# Mutating a minibinder against a Coriobacteriales thioesterase

The target was a thioesterase from Coriobacteriales.

Target sequence: MIEAGTKGHIEAIVTSEMTARAIGSGELEVLATPKLAALIEEAAWRSVSGALDEGQTTVGTKLELSHLAPTPTGMQLSCDTTLASVDGKRLTFSFEAHDGEGRVAEGTHERFIVDSDRFFAKASERAKG

Starting minibinder sequence: SDELDPTEEEKKLLERMAKEAKKENTPQTAIFRRPLGGGRYLEMVVTFDKDDNYKAVVKKKILSQ

Structure prediction before any mutation:
């Protein structure tokens, strides 16, 4: 059973492949906002994955991210998520991210519990036009 | 083997997470990714939940680029 208060945490070193310059989201060699978003999503979904029923997963439906400070390569980044509420299949997380110099991001993230096979089949039908 | 063990900083965090998880009676998951050299990375996933009385369950994987 998924429980409000469930927490996720992820730590990674910012590498050259994670920069805005490397992924095309900007010109500087600092942690790309989309890459930070991906780490936040990972901390969130993996924090609840073990509590799901067989055949279920979650999909991201909303992400409100304030990226407050730049993190250059070589620094360690951490992201912390908290499952703030559970409303049926809708999961709402709050999050913060930090590097060695302080807080670098905060916001909220929403995920929805879905049946993996059914959800993917519906997505595949969209490709048919 | 020492490169696959948690660092002292990781151990401190995991000790705090274990205490918090048990005190709050809520699950926690921590994911650590750090380089091992030679293009290899350690991914260590540690979970705390009631099924194991909030004792750490550790899974490790070595990834390459």
């Amino acid at each position: 059973m998924i429980e409000a208060g469930t927490k996720g945490h992820i730590e990674a070193i910012v590498t050259s492949e994670m920069t805005a310059r490397a992924i095309g989201s900007g010109e500087l060699e600092v942690l790309a906002t989309p890459k930070l978003a991906a780490l936040i999503e990972e901390a969130a979904w993996r924090s609840v994955s073990g509590a799901l029923d067989e055949g279920q997963t979650t999909v991201g439906t909303k992400l409100e991210l304030s990226h407050l400070a730049p993190t250059p390569t070589g620094m360690q980044l951490s992201c912390d998520t908290t499952l703030a509420s559970v409303d049926g299949k809708r999961l709402t997380f709050s999050f913060e991210a930090h590097d060695g110099e302080g807080r670098v991001a905060e916001g909220t993230h929403e995920r929805f519990i879905v049946d993996s096979d059914r959800f993917f089949a519906k997505a595949s039908e969209r490709a048919k036009g | 083997s020492d490169e696959l063990d948690p660092t002292e900083e990781e151990k401190k965090l995991l000790e705090r997470m274990a205490k918090e998880a048990k005190k709050e009676n809520t699950p926690q998951t921590a994911i650590f990714r750090r380089p091992l050299g030679g293009g290899r990375y350690l991914e260590m996933v540690v979970t705390f939940d009631k099924d194991d009385n909030y004792k750490a369950v550790v899974k490790k994987k070595i990834l390459s680029q």

All structures and outcomes here were computed, and none was confirmed by experiment.

## R33H

We begin on the binder's first strand, with R33H. The arginine made a backbone hydrogen bond with target E11 and a salt bridge with target E42, but also sat near the target's positive R46.

Computed binding hardly moved, so the starting design remained our baseline, the best design so far. Histidine kept the backbone bond, hydrogen-bonded to E42 and rested against target I10 and A12. The added packing and reduced repulsion may have balanced the lost salt bridge.

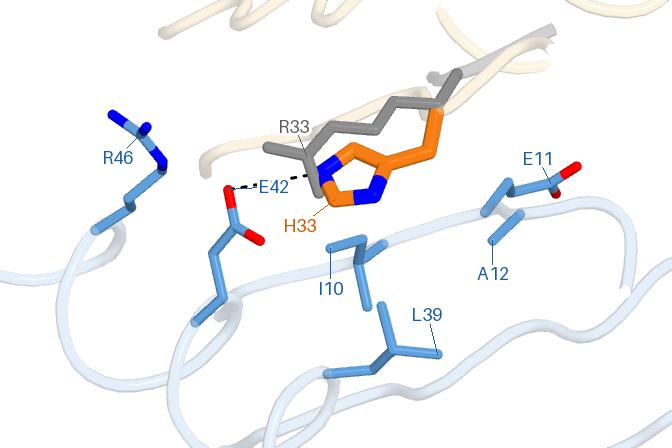
R33H is shown with the old side chain in gray, the new one in orange, and target residues including I10, A12, E42 and R46 in blue. The close-ups each come from a single predicted structure, whose polar contacts are dashed; some don't hold up in repeat predictions, and the text doesn't count them.

## L4F, L13E and T47S

Next came L4F in a loop, L13E in the first helix and T47S in the second strand. Of the original residues, only L13 steadily touched the target, at H9.

This variant was predicted to bind more weakly. E13 gave up that packing and put a negative charge near target E11, while F4 and S47 made no lasting contact. Position 13 was the likeliest cause, though it was not tested alone.

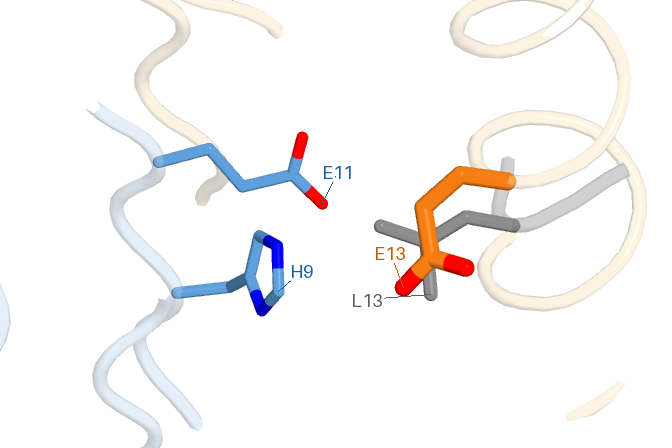
L13E is shown beside target H9 and E11.

## E9R

E9R reversed a charge on the binder's first helix, where the glutamate had no stable contact with the target.

Computed binding went up, and this variant became the baseline. The arginine formed a salt bridge with target E11 and a hydrogen bond with target Q76. Its length and positive charge probably let the helix engage a target glutamate that the old residue could only repel.

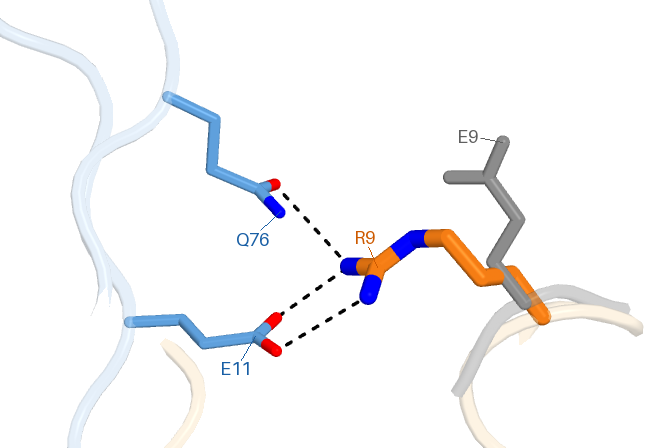
E9R appears with target E11 and Q76.

## I31M

With R9 in place, we turn to I31M, in the middle of the binder's first strand. The isoleucine paired its backbone with target H9 and E11 and leaned against target I10 and R46.

The predicted effect was strongly negative. Yet methionine kept those contacts and added packing against target H9 and A43, so the contacts did not explain the drop. Perhaps isoleucine, which branches close to the backbone, held the strand in shape better than flexible methionine.

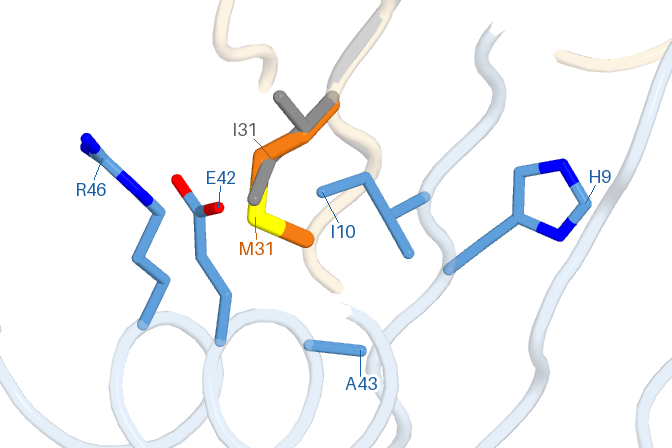
I31M is shown among target H9, I10, A43 and R46.

## R9N, E20P and P27L

This variant combined R9N, E20P and P27L. In the binder's helix, R9 engaged target E11 and Q76, and E20 lay against target K7. The loop residue P27 nestled against target E3 and T6 and made a backbone bond with K7.

The calculation heavily disfavored it. N9 and P20 held no steady contacts, and L27 only grazed target T6, K7 and S47. Losses along the interface may have added up, and proline could also have distorted the helix.

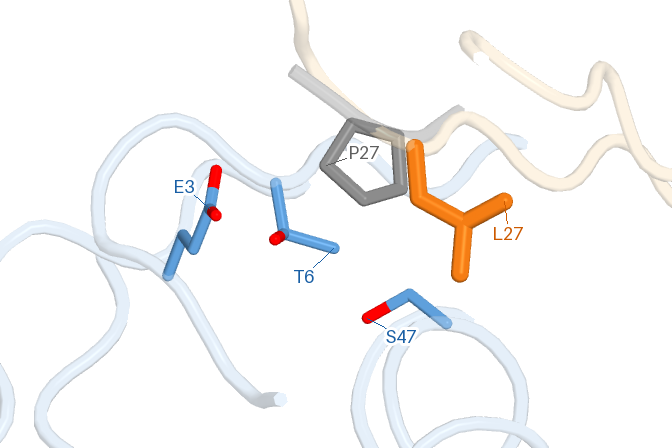
P27L is drawn with target E3, T6 and S47.

## K50R

K50R exchanged one positive residue for another in a binder loop, where the lysine just brushed target E3.

By the model, the variant was about as likely to bind as the baseline, and it was not kept. Arginine did form a salt bridge with E3, but such a pair between loops may gain little when water competes for both charges.

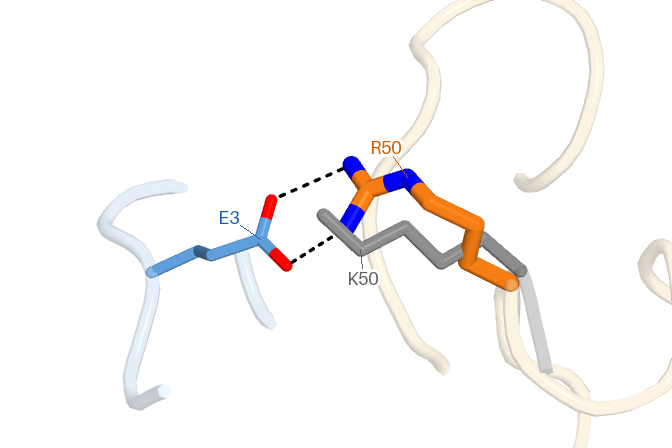
K50R is shown next to target E3.

## Y41N

On the binder's second strand, Y41N replaced a tyrosine that made only glancing contact with target T15.

The predicted effect was neutral, and the baseline kept Y41. Asparagine had no regular target partner, which suggested that the ring's light touch had contributed little.

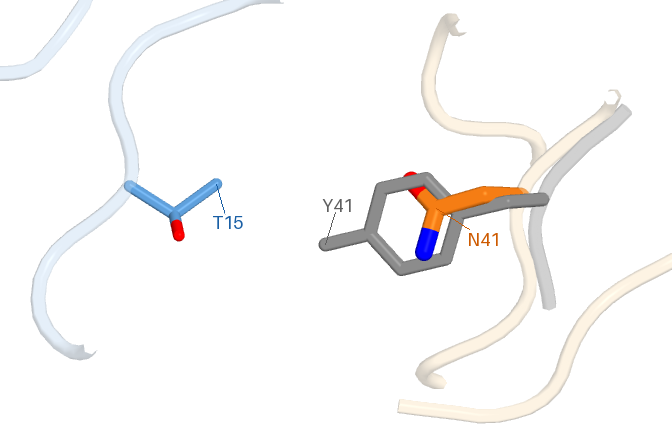
Y41N appears alongside target T15.

## E20F, P27S and R33E

Now consider E20F, P27S and R33E together. Binder E20 touched target K7, P27 met target E3, T6 and K7, and R33 bonded to target E11 and E42.

Computed binding fell steeply, and the model could not place the binder with confidence, leaving no new contacts to interpret. A negative charge facing E42 was one plausible cause, and a loop loosened by losing its proline was another.

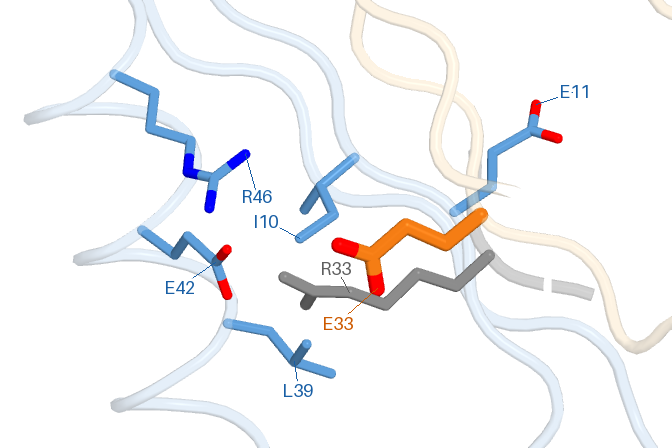
R33E is shown near target E11, E42 and R46, with the variant laid onto the earlier design's pose.

## I31S, R33D and E43T

I31S, R33D and E43T altered the binder's first two strands. I31 covered target I10 and R46, while R33 and E43 formed salt bridges with target E42 and R46, respectively.

This variant was far less likely to bind, by the model, and no reliable arrangement of the complex emerged. Removing a hydrophobic side chain and both charge pairs probably stripped too much from the center of the interface, though the effects could not be separated.

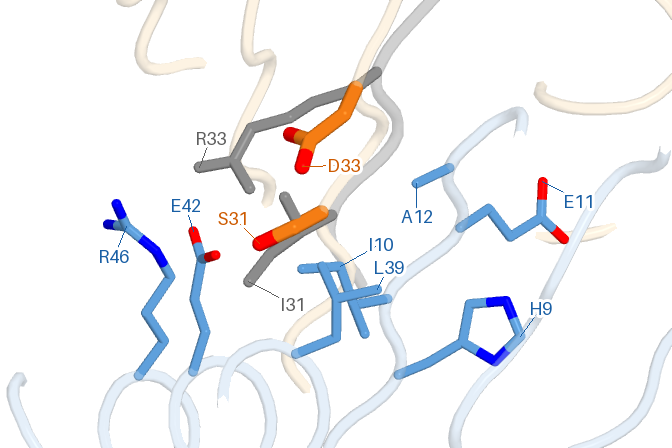
R33D and I31S are shown with target H9, I10, E11, E42 and R46.

## T29S

T29S removed a single methyl group from the binder's first strand. The threonine made backbone bonds with target K7 and H9 and sat against target S47.

The mutation was disfavored by the calculation. Serine preserved the backbone bonds but lost the S47 contact. The methyl group likely filled a small space against the target's helix, and threonine's preference for strands may also have mattered.

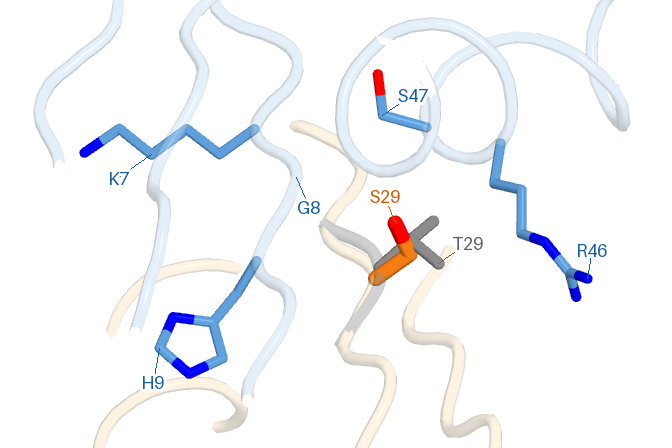
T29S is drawn among target K7, H9, R46 and S47.

## E20A, I31L and Y41M

The next variant carried E20A, I31L and Y41M. Beforehand, binder E20 rested on target K7, I31 on target I10 and R46, and Y41 lightly on target T15.

It was predicted to bind much more weakly. A20 and M41 made no sustained contact, while leucine kept the backbone pairing and touched target I10, E42 and R46. Together with I31M, this suggested that position 31 needed isoleucine's shape as well as its hydrophobicity, although the other mutations may have contributed.

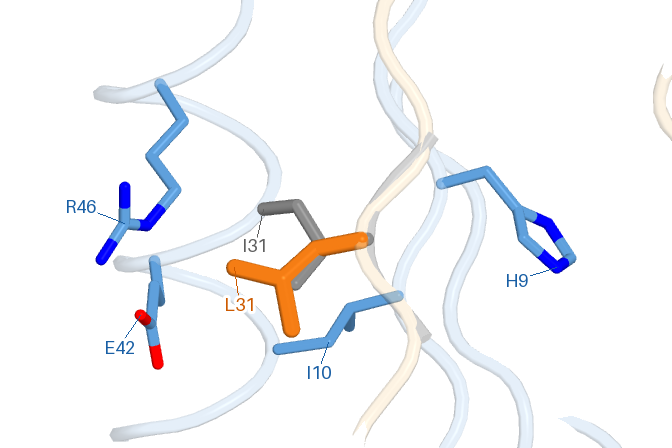
I31L appears with target H9, I10, E42 and R46.

## N25D, Q28K and K50T

N25D and K50T changed binder loop residues that skimmed target E3, and Q28K changed a first-strand residue lying against target K7.

Computed binding went down. D25 and T50 still only skimmed E3, and K28 stayed against K7, now bringing two positive charges together. That repulsion was a reasonable suspect, though an aspartate near E3 could also have hurt.

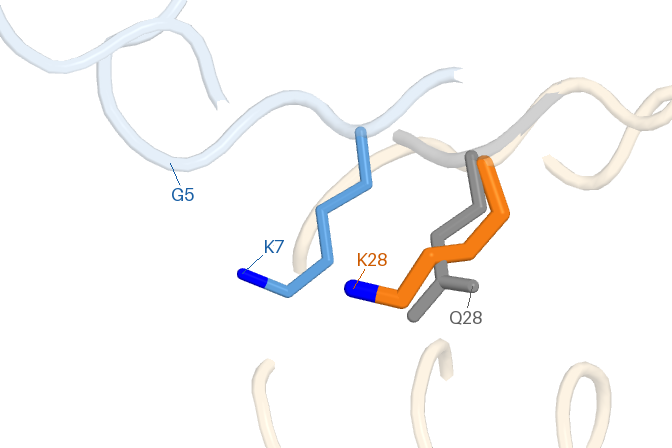
Q28K is shown with target G5 and K7.

## L13K, M17A and P27V

L13K, M17A and P27V involved the binder's helix and the loop after it. L13 packed against target H9, M17 lightly touched the same residue, and P27 met target E3, T6 and K7.

The predicted effect was large and negative, and the binder's placement became uncertain. The variant may have lost both its hydrophobic cover for H9 and the stiffness of its loop, but there were no dependable contacts to confirm this.

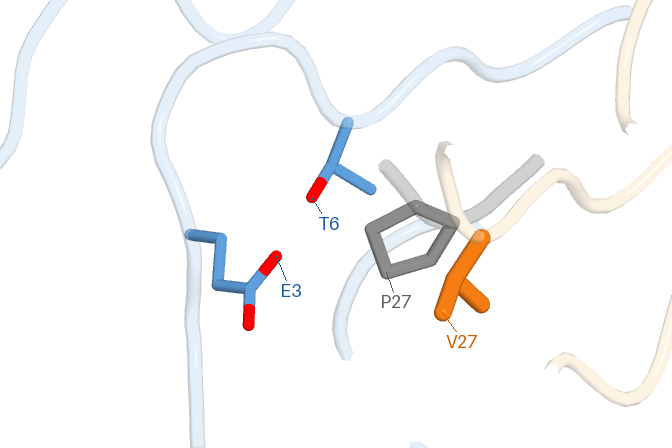
P27V is drawn beside target E3 and T6.

## R33E

Here we see R33E on its own. Recall that the binder's arginine bridged to target E42, lay near target R46 and bonded through its backbone to target E11.

Computed binding dropped sharply. Glutamate kept the backbone bond, added another with target I13 and touched target A12, but it set a negative charge beside E42. Turning an attraction into a repulsion apparently outweighed those gains, even with the positive R46 nearby.

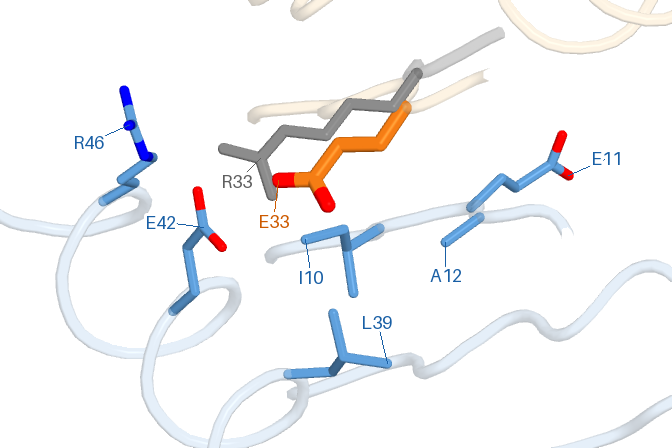
R33E is shown among target E11, A12, E42 and R46.

## R9Q, Q28S and R33V

R9Q, Q28S and R33V replaced two binder arginines and a glutamine. R9 had engaged target E11 and Q76, Q28 had touched target K7, and R33 had paired with target E42.

The calculation neither favored nor disfavored the set, so the baseline stood. Q9 lost its partners and S28 scarcely reached K7, while V33 kept the backbone bond and settled against target A12. Binder M17 also gained packing on target H9. This packing, with valine's liking for strands, may have offset the lost salt bridges.

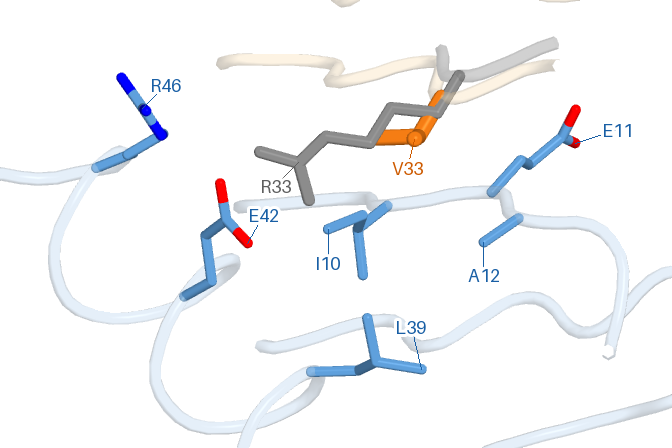
R33V appears with target I10, E11, A12 and E42.

## T26F, F32Q and R33Y

T26F, F32Q and R33Y redistributed aromatic rings along the binder's loop and first strand. T26 had lain against target G5 and F32 against target E11, while R33 bridged to target E42.

By the model, this variant was much less likely to bind. Nevertheless, F26 still touched G5, Q32 hydrogen-bonded to E11, and Y33 met target I10 and A12 and hydrogen-bonded to E42. These contacts offered no clear explanation for the loss.

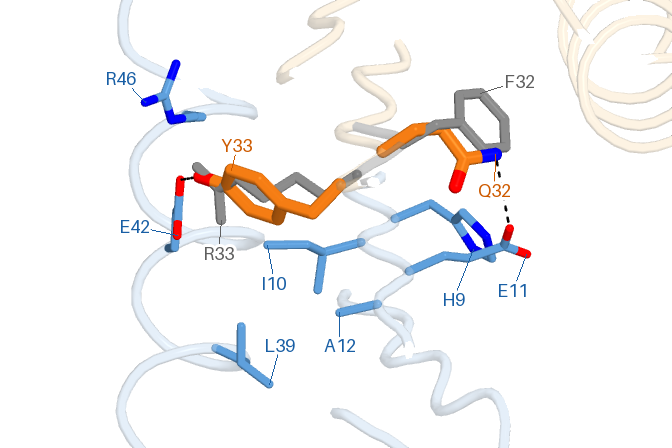
R33Y and F32Q are drawn with target I10, E11, A12 and E42.

## M17G, E20D and K50P

M17G and E20D fell in the binder's first helix, and K50P in a loop. E20 had leaned on target K7, while M17 and K50 had faint contacts with target H9 and E3, respectively.

The combination was strongly disfavored by the calculation. None of the new residues held on to the target, and binder L13 lost its packing against H9. Glycine and aspartate are both poor helix formers, so a less stable helix may have been responsible.

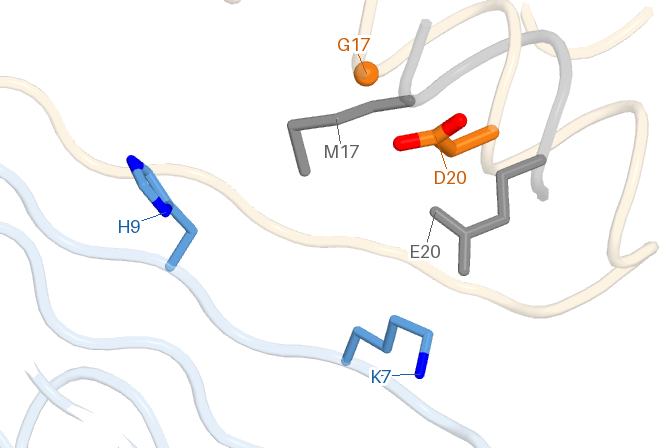
E20D and M17G are shown with target K7 and H9.

## K12A, Q28A and R33H

R33H returned, this time with K12A and Q28A. Binder K12, in the helix, had no steady target contact, Q28 rested on target K7, and R33 bridged to target E42 near target R46.

This variant was predicted to bind more tightly and became the baseline. Histidine again packed against target I10 and A12 and hydrogen-bonded to E42. The new alanines made little or no contact, while binder M17 and V45 gained packing on target H9 and R46, respectively. Since R33H alone had been neutral in the starting design, the gain may have depended on the alanines, perhaps through a steadier helix, or on having R9 present.

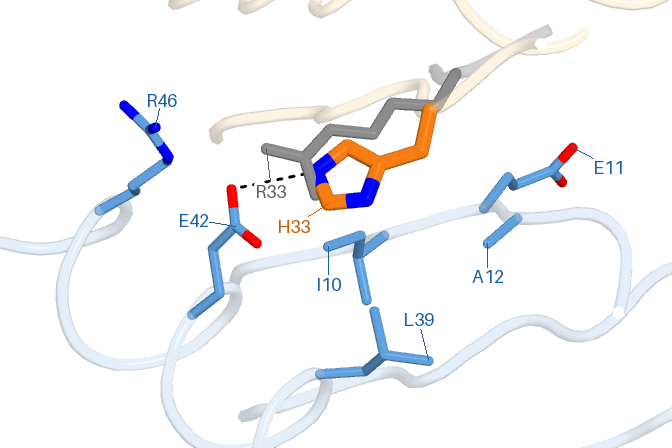
R33H is shown among target I10, A12, E42 and R46.

## E24S, N25G and Y41E

On that new baseline came E24S at the end of the binder's helix, N25G in the adjoining loop and Y41E in the second strand. The old residues only brushed target K7, E3 and T15, respectively.

Computed binding went down a long way. S24 and E41 had no stable contacts, G25 still grazed E3, and binder P27 lost its packing on target T6. Serine and glycine may have loosened the turn that positioned P27, although the new charge at position 41 could not be ruled out.

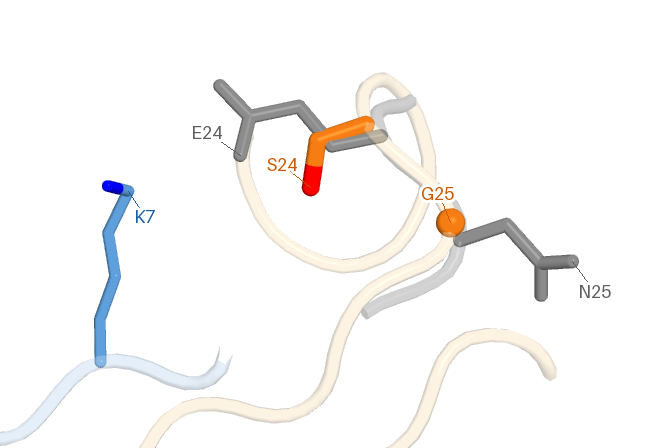
N25G and E24S appear with target K7.

## E9R, K12A, Q28A and R33H together

The best design overall carried E9R, K12A, Q28A and R33H. It was predicted to bind far more tightly than the starting design, with a confidently modelled interface.

Final sequence: SDELDPTEREKALLERMAKEAKKENTPATAIFHRPLGGGRYLEMVVTFDKDDNYKAVVKKKILSQ

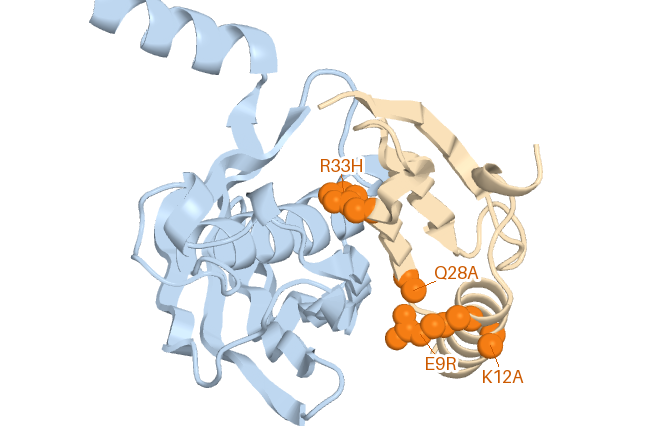
The whole final complex is shown with the target in pale blue, the binder in pale orange, and the side chains that differ from the start as orange spheres.

So what did this target want from a binder? The predictions favored a strand whose backbone paired with target K7, H9 and E11 through binder positions 27, 29, 31 and 33. Along it, they preferred the branched side chains of T29 and I31, which packed against target I10, R46 and S47. Position 33, facing target E42, accepted arginine or histidine, and valine in one combination. Nearby, binder F32 lay against target E11, while binder E43 and V45 met target R46.

On the binder's helix, the calculation favored arginine over glutamate at position 9, within reach of target E11 and Q76, and the best design kept hydrophobic L13 and M17 over target H9. Every variant that replaced binder P27 fared much worse, though each carried other mutations too.

The clearest things to avoid, by these predictions, were an acidic residue at binder position 33 and even conservative swaps such as T29S and I31M. The combined variants also argued, less directly, against placing like charges beside target K7 or E11, and against glycine or proline substitutions that could unsettle the binder's helix and the turn after it.